# A nanobody against a Streptosporangiaceae ester cyclase

The target was an ester cyclase from Streptosporangiaceae, and the site was a stretch of strands bordered by loops and helix. Every structure and binding outcome here was a computed prediction, not a measurement.

Target sequence: MSDLWAVKRQLADALNEHNLEAVLEVFSPDAVLVSPFGVAEGHEQIGWMYEQVFRSFPDFQLIVWYEATACDAPMMVEWTATGTHLGPILLPDGREMEATNRPVTFRGTCASFVEDGKIKTHREYFDQLELYTQLGLGLAEVAS

Starting nanobody: EVQLVESGGGLVQAGGSLRLSCVASGIIIRNASLAWYRQPPGNERDWVATINPYRTVYADSVKGRFTVSRDNAKNTLYLQMNSLEPEDTATYYCWDLFNKIWGQGTLVTVSS

The two are predicted to dock like this:
């Protein structure tokens, strides 16, 4: 059995290589990914979600701080993602926002539970407002 | 403190070549995610290319004509611009995606 943290490093490397097949190999076939974008169950949905990231940000890069926590059950890391908005992005209200060519840098954390050398549950936490304001969107007050 | 300083801009005839430099301090170029942007006169900044440790990505308008490279020993990012067109006239900026730092820019003018 390889080092449990090797799974997390494999995921980060695959994401940085934009290698969808390698990304999915890190996840169990029935894995669940939970993020501010929603829930993805299994390789088909997880693959579609990451494919959208690569489409929206062809220069996407993930920088992972593995030593930010001592917690390994679940395995927790802090990360920073960088990219340029060069492809369509799906907004929470269902609209597709066209590329703005704006750079983005946003931060988050994730927690991963590993079984049999693969990620079974993966939870992403990041500030959607940090992301969207860099794309030129803002908050609006809801009229009473 | 992170700083980026561009140089190498100037006047060049269409079809010519020019190499821009972006000297970095406060970061290690080898590990950085850096981009070139350009701002044509009277327009907003527009993305040209990104380089990070894993890949280099180019705007369609410059693919095959522009090449990004690094010199890790000099901590310098380069933009080699070939087959220049008048539409490439702009102030060119270096951008650090992680630290969100712009350089001051260097002007490139391409005459017909």
């Amino acid at each position: 059995m390889s080092d449990l943290w090797a799974v997390k490093r494999q995921l980060a490397d695959a994401l940085n290589e934009h290698n969808l097949e390698a990304v999915l190999e890190v996840f169990s076939p029935d894995a669940v990914l939970v993020s501010p974008f929603g829930v993805a169950e299994g390789h088909e949905q997880i693959g579609w979600m990451y494919e959208q990231v690569f489409r929206s940000f062809p220069d996407f890069q993930l920088i992972v701080w593995y030593e930010a926590t001592a917690c390994d059950a679940p395995m927790m890391v802090e990360w920073t993602a960088t990219g340029t908005h060069l492809g369509p992005i799906l907004l929470p209200d269902g609209r597709e926002m066209e590329a703005t060519n704006r750079p983005v840098t946003f931060r988050g954390t994730c927690a991963s539970f590993v079984e049999d050398g693969k990620i079974k549950t993966h939870r992403e936490y990041f500030d959607q407002l940090e992301l969207y304001t860099q794309l030129g969107l803002g908050l609006a007050e809801v009229a009473s | 403190e992170v700083q980026l300083v561009e140089s190498g801009g100037g006047l060049v005839q269409a079809g010519g070549s020019l190499r821009l430099s972006c000297v970095a301090s406060g970061i290690i170029i080898r590990n950085a995610s850096l981009a070139w942007y350009r701002q044509p006169p009277g327009n907003e900044r527009d993305w040209v290319a990104t380089i990070n440790p894993y890949r280099t990505v180019y705007a369609d308008s410059v693919k095959g004509r522009f090449t990004v490279s690094r010199d890790n020993a000099k901590n310098t990012l380069y933009l080699q611009m070939n087959s220049l067109e008048p539409e490439d006239t702009a102030t060119y900026y270096c951008w650090d995606l992680f630290n969100k730092i712009w350089g001051q820019g260097t002007l490139v003018t391409v005459s017909s």

Numbering runs sequentially along each chain, not by an antibody scheme. The nanobody's CDR2 lay against target Asn16 to His18 and Pro58 to Gln61, while CDR3 covered the strands around Thr82 and Thr105. Each mutant was made from the best design so far, the parent sequence, and compared with it.

## CDR1 and CDR2 around target Gln61

Ser33→Pro changed a CDR1 serine that only grazed target Gln61 and Thr82. The mutant's predicted grip was far tighter than before, and it became the parent sequence. Pro33 rested against target Ile63 and Thr82, suggesting that its compact ring suited their nonpolar surfaces.

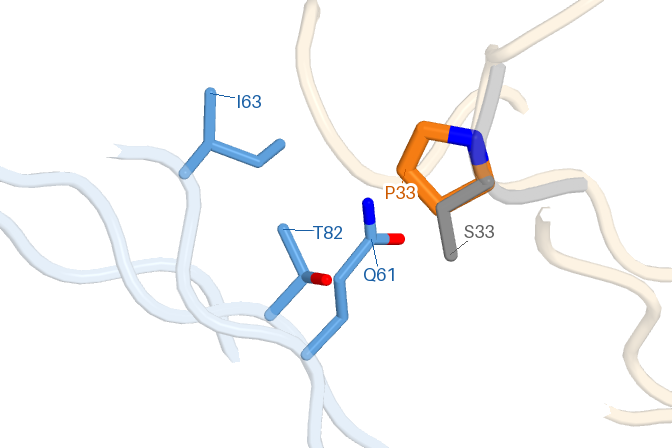
Ser33→Pro, with the old side chain gray, the new one orange, and target Gln61, Ile63 and Thr82 blue. Throughout, dashed lines are the polar contacts of just the one model drawn; the discussion ignores those that don't recur across predictions.

In Asn31→Arg + Asn52→Gln, Asn31 had brushed target Gln61, while Asn52 in CDR2 had touched Gln61 and hydrogen-bonded to the Asp59 backbone. The pair greatly weakened predicted binding. No reliable pose emerged; glutamine may have been too long for that bond, but neither swap was tested alone.

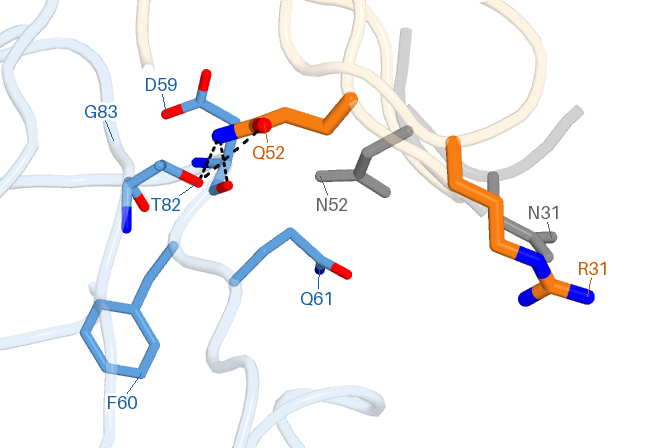
Asn31→Arg + Asn52→Gln near target Asp59, Gln61 and Thr82.

Tyr54→Phe + Arg55→Tyr altered CDR2, where Tyr54 lay against target Asn16 and Gln61, and Arg55 hydrogen-bonded to target His18 and the Asn16 and Glu17 backbone. This seemed to hurt modelled binding badly. The pose was uncertain, though losing arginine's hydrogen-bond donors was a plausible cause.

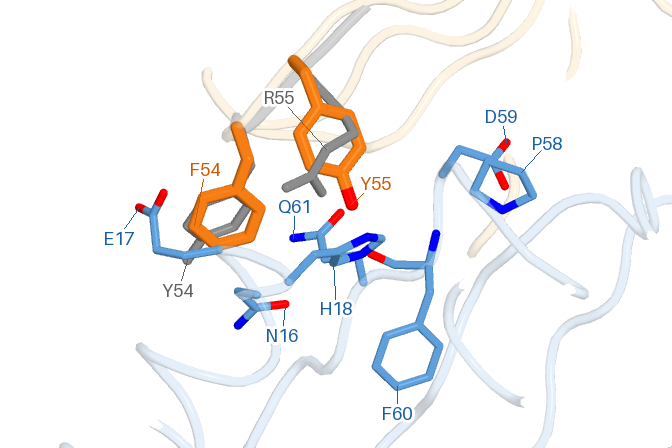
Tyr54→Phe + Arg55→Tyr laid onto the parent's pose, beside target Asn16, Glu17 and His18.

## The strands at target Thr82 and Pro103

Arg30→Asp + Leu97→Phe replaced a CDR1 residue with no lasting contact and a CDR3 leucine lying on target Thr82 and Gly83. Predicted binding was tighter, and both swaps were kept. Phe97 also reached target Pro103, and binder Lys100 gained a hydrogen bond to the target's Thr105 backbone. Asp30 made no steady contact, so the broader ring was the likelier, though unproven, contributor.

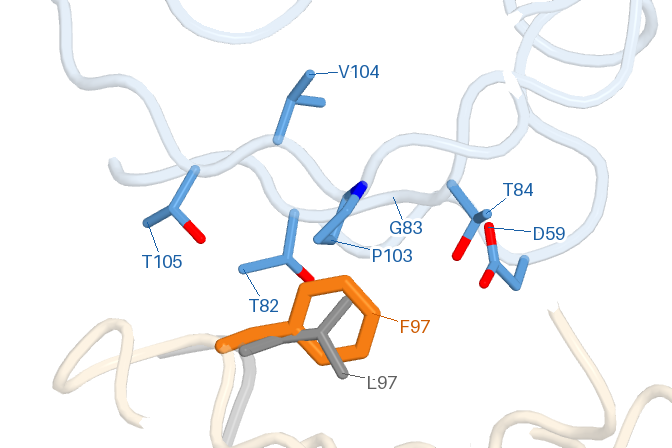
Leu97→Phe over target Thr82, Gly83 and Pro103.

Pro33→Lys + Phe97→Glu put charges at two positions that rested on target Thr82. The modelled mutant engaged the target far less strongly than the parent sequence did. It had no dependable pose, perhaps because burying charged groups against these strands was costly.

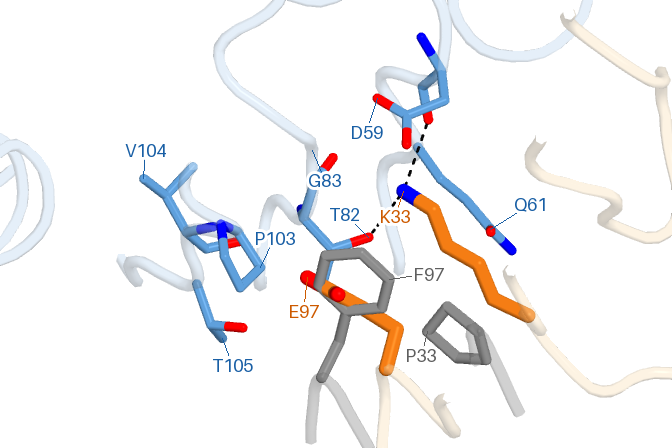
Pro33→Lys + Phe97→Glu near target Asp59, Thr82 and Pro103.

## CDR2 at the target helix, with CDR3 alongside

Arg55→Phe removed a side chain that hydrogen-bonded to the target's Asn16 backbone and leaned on His18. The computed grip was looser than before. The ring touched target His18 and Asp59 but could donate no hydrogen bond, and binder Asn52 lost its bond to the Asp59 backbone. Packing apparently could not replace those polar links.

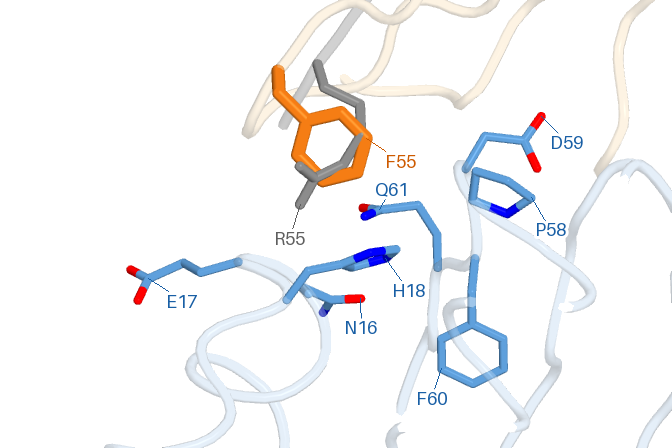
Arg55→Phe beside target Asn16, His18 and Asp59.

Arg55→Tyr + Phe98→Tyr changed that arginine and a CDR3 ring that skimmed target Thr80 and Thr105. Together they sharply weakened predicted binding. Tyr55 hydrogen-bonded to target Asp13 in a shifted pose, and binder framework residues Tyr37 and Asp46 lost their bonds to target Asn101, probably a poor trade.

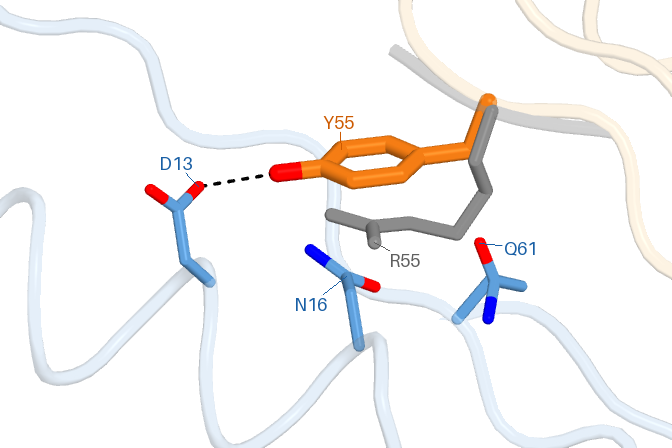
Arg55→Tyr near target Asp13, Asn16 and Gln61, with the old binder laid onto the new pose.

Tyr54→Leu + Trp95→Phe shrank two aromatics, the first on target Asn16 and Gln61, the second, in CDR3, on target Pro103. Modelled binding seemed to suffer greatly. Phe95 still met Pro103, but Leu54 scarcely reached Asn16 and binder Tyr37 came off Pro103, suggesting that the smaller side chains left the interface underfilled.

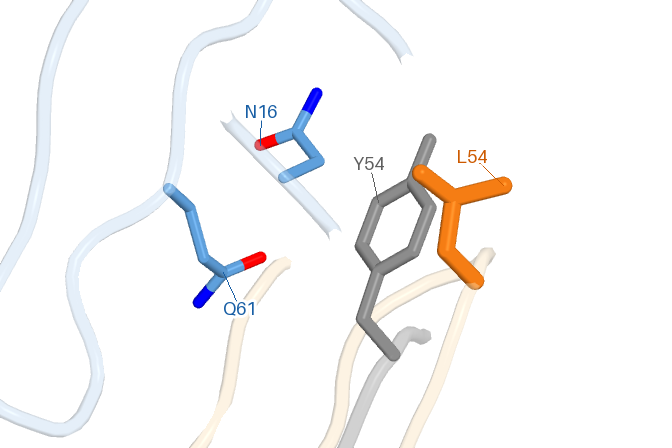
Tyr54→Leu beside target Asn16 and Gln61.

## Around the target's Asp59 loop

Thr50→Leu + Arg55→Ser + Phe97→Val removed CDR2 hydrogen bonds to target Asp59 and Asn16, along with the ring over target Thr82, Gly83 and Pro103. The mutant was predicted to bind far more loosely. With no trustworthy pose, the cost could not be divided between lost bonds and lost packing.

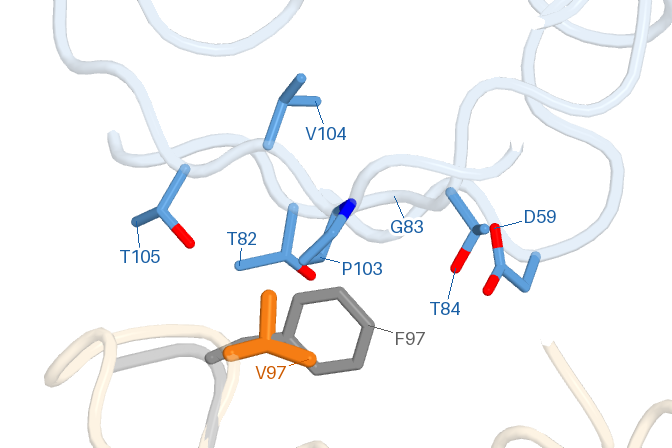
Phe97→Val laid onto the parent's pose, over target Thr82, Gly83 and Pro103.

Pro33→Glu + Tyr54→Leu replaced the proline on target Thr82 and the tyrosine on target Asn16 and Gln61. Computed engagement was much weaker than the parent's. The nanobody docked differently, with Leu54 among target Phe37, Val39, Trp48 and Met49, and Glu33 near the like-charged target Glu96. The original fit had presumably become unfavorable.

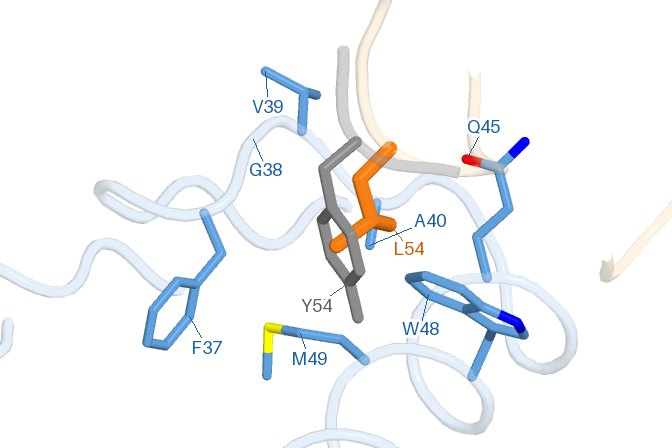
Tyr54→Leu among target Phe37, Val39, Trp48 and Met49, with the old binder laid onto the new pose.

Thr50→Arg + Pro53→His + Phe97→His changed the partner of target Asp59, a CDR2 proline grazing target Gln61, and the ring on the strands. The predicted grip was far looser. No pose was convincing; arginine might have been too bulky to replace threonine, despite the acid nearby.

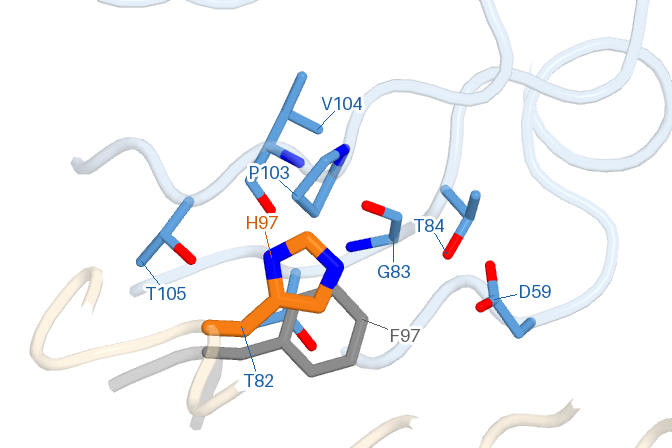
Phe97→His laid onto the parent's pose, near target Thr82, Gly83 and Pro103.

Pro53→Asn alone replaced the proline that grazed target Gln61. It left predicted binding about as it was and was not kept. Asn53 lay against Gln61 and bonded to it through its own backbone, while binder Thr50 and Arg55 gained bonds to target Thr84 and Phe60. These may only have offset the lost rigidity of proline.

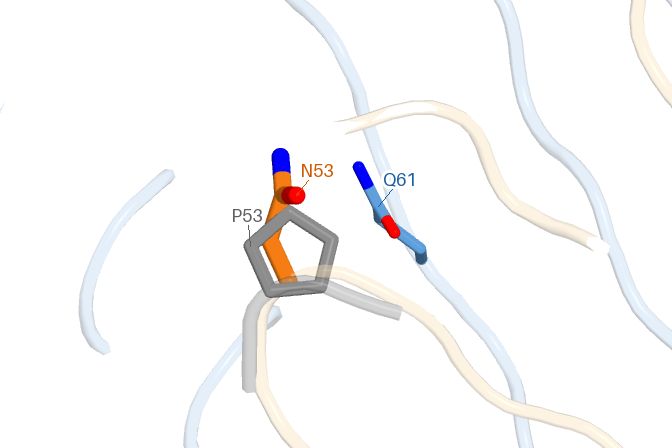
Pro53→Asn beside target Gln61.

Arg55→Tyr, now alone, replaced the arginine at target Asn16 and His18. It seemed to hurt computed binding severely. Tyr55 hydrogen-bonded to target His18 and the Asp59 and Phe60 backbone, but, as with phenylalanine, the Asn16 bond and binder Asn52's bond to Asp59 vanished. Those particular links apparently mattered more than the new ones.

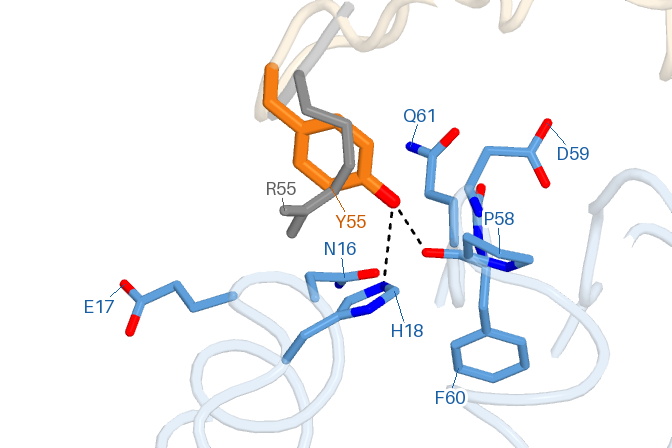
Arg55→Tyr among target Asn16, His18, Asp59 and Phe60.

Pro53→Asn + Arg55→Ser + Phe98→Tyr changed the same arginine and two light contacts, at target Gln61 and at Thr80 and Thr105. Binding was expected to be far looser than the parent's. Ser55, probably too short to reach the helix, bonded to target Gln61. Binder Asn52 lost its bond to target Asp59, and the framework lost its bonds to Asn101.

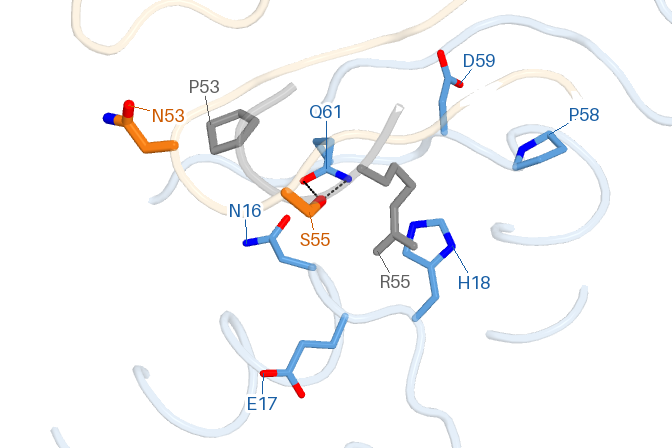
Pro53→Asn + Arg55→Ser near target Asn16, His18 and Gln61.

## The rim at target Pro58, Ile63 and Thr105

Asp30→Ser + Pro33→Ser + Val57→Ile involved a residue without steady contact, the proline on target Thr82, and a CDR2 valine on target Asp59. The modelled mutant engaged about as strongly as the parent sequence, which was retained. Ser33 hydrogen-bonded to target Gln61, and Ile57 extended to target Pro58; either might have compensated for the missing proline.

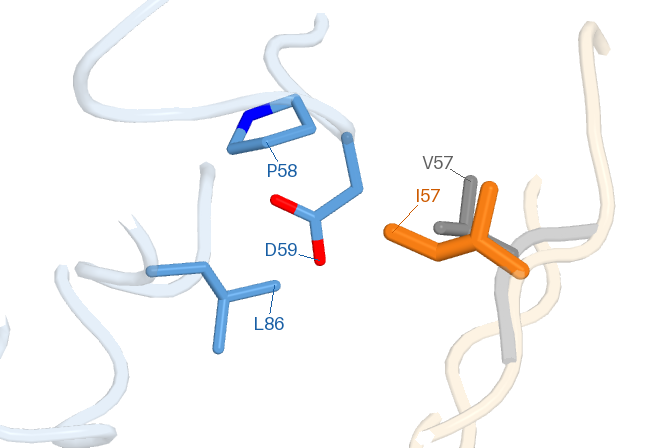
Val57→Ile beside target Pro58, Asp59 and Leu86.

Asn31→Asp + Val57→Ile + Phe98→Leu changed a CDR1 residue by then without steady contact, the valine on target Asp59, and the ring skimming target Thr80 and Thr105. The predicted grip was tighter, and all three swaps were carried forward. Ile57 added target Pro58, Leu98 settled on target Ile63, and binder Thr50 bonded to target Thr84, while Asp31 found no lasting partner. Better aliphatic fit was a reasonable explanation, though no swap was isolated.

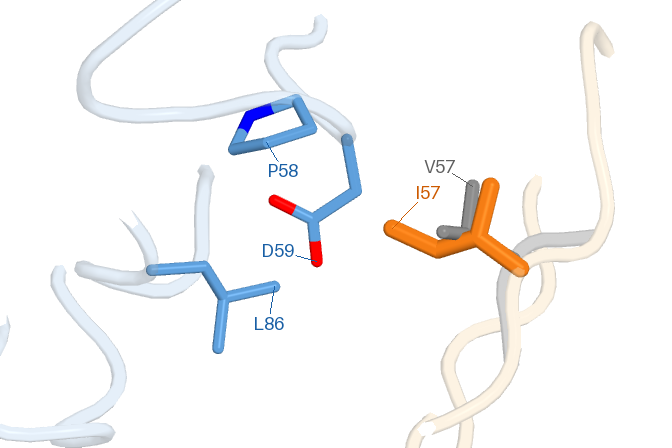
Val57→Ile with target Pro58, Asp59 and Leu86.

Phe97→Glu + Leu98→Glu + Lys100→Tyr changed CDR3 where it covered target Thr82, Gly83, Pro103, Ile63 and Thr105. The combination greatly weakened predicted binding. Tyr100 reached target Gln134 and bonded to the Thr105 backbone, but Glu97 gave up Gly83 and Pro103 and sat near target Asp59, while Glu98 lay on nonpolar Ile63. Repulsion and buried charge probably outweighed any gain.

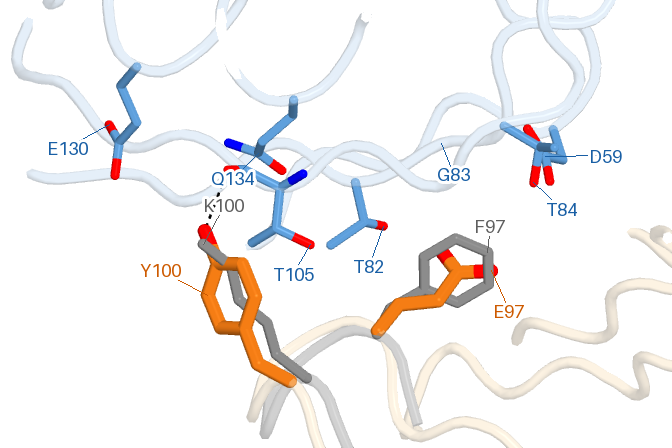
Phe97→Glu + Lys100→Tyr near target Asp59, Thr82, Thr105 and Gln134.

## The whole interface

The best design carried Arg30→Asp + Asn31→Asp + Ser33→Pro + Val57→Ile + Leu97→Phe + Phe98→Leu. It had a confidently modelled interface and was predicted to bind far better than the starting nanobody.

Final sequence: EVQLVESGGGLVQAGGSLRLSCVASGIIIDDAPLAWYRQPPGNERDWVATINPYRTIYADSVKGRFTVSRDNAKNTLYLQMNSLEPEDTATYYCWDFLNKIWGQGTLVTVSS

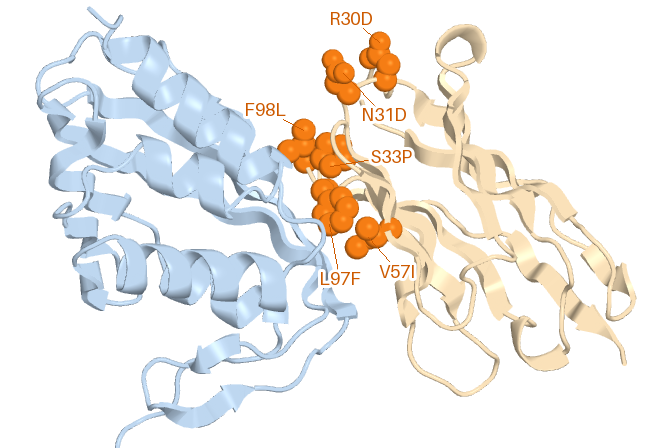
The final complex, with the target pale blue, the binder pale orange, and side chains that differ from the start as orange spheres.

The predictions favored a largely polar CDR2: Thr50 and Asn52 bonding to target Asp59, Tyr54 against target Asn16 and Gln61, and Arg55 bonding to target Asn16, Glu17 and His18. Elsewhere they favored nonpolar binder side chains: compact Pro33 on Thr82, aromatic Trp95 and Phe97 around Pro103, and aliphatic Ile57 and Leu98 on Pro58 and Ile63. Of the retained swaps, only Ser33→Pro was tested alone. Framework Tyr37, Asp46 and Trp47, never varied, held target Asn101, Pro103, Thr84 and Leu86.

The predictions disfavored every mutant that replaced binder Arg55, even when new hydrogen bonds formed. They also disfavored combinations that put charge at binder positions 33, 97 or 98, shrank the aromatics at 54, 95 or 97, or replaced the short polar side chains at 50 and 52.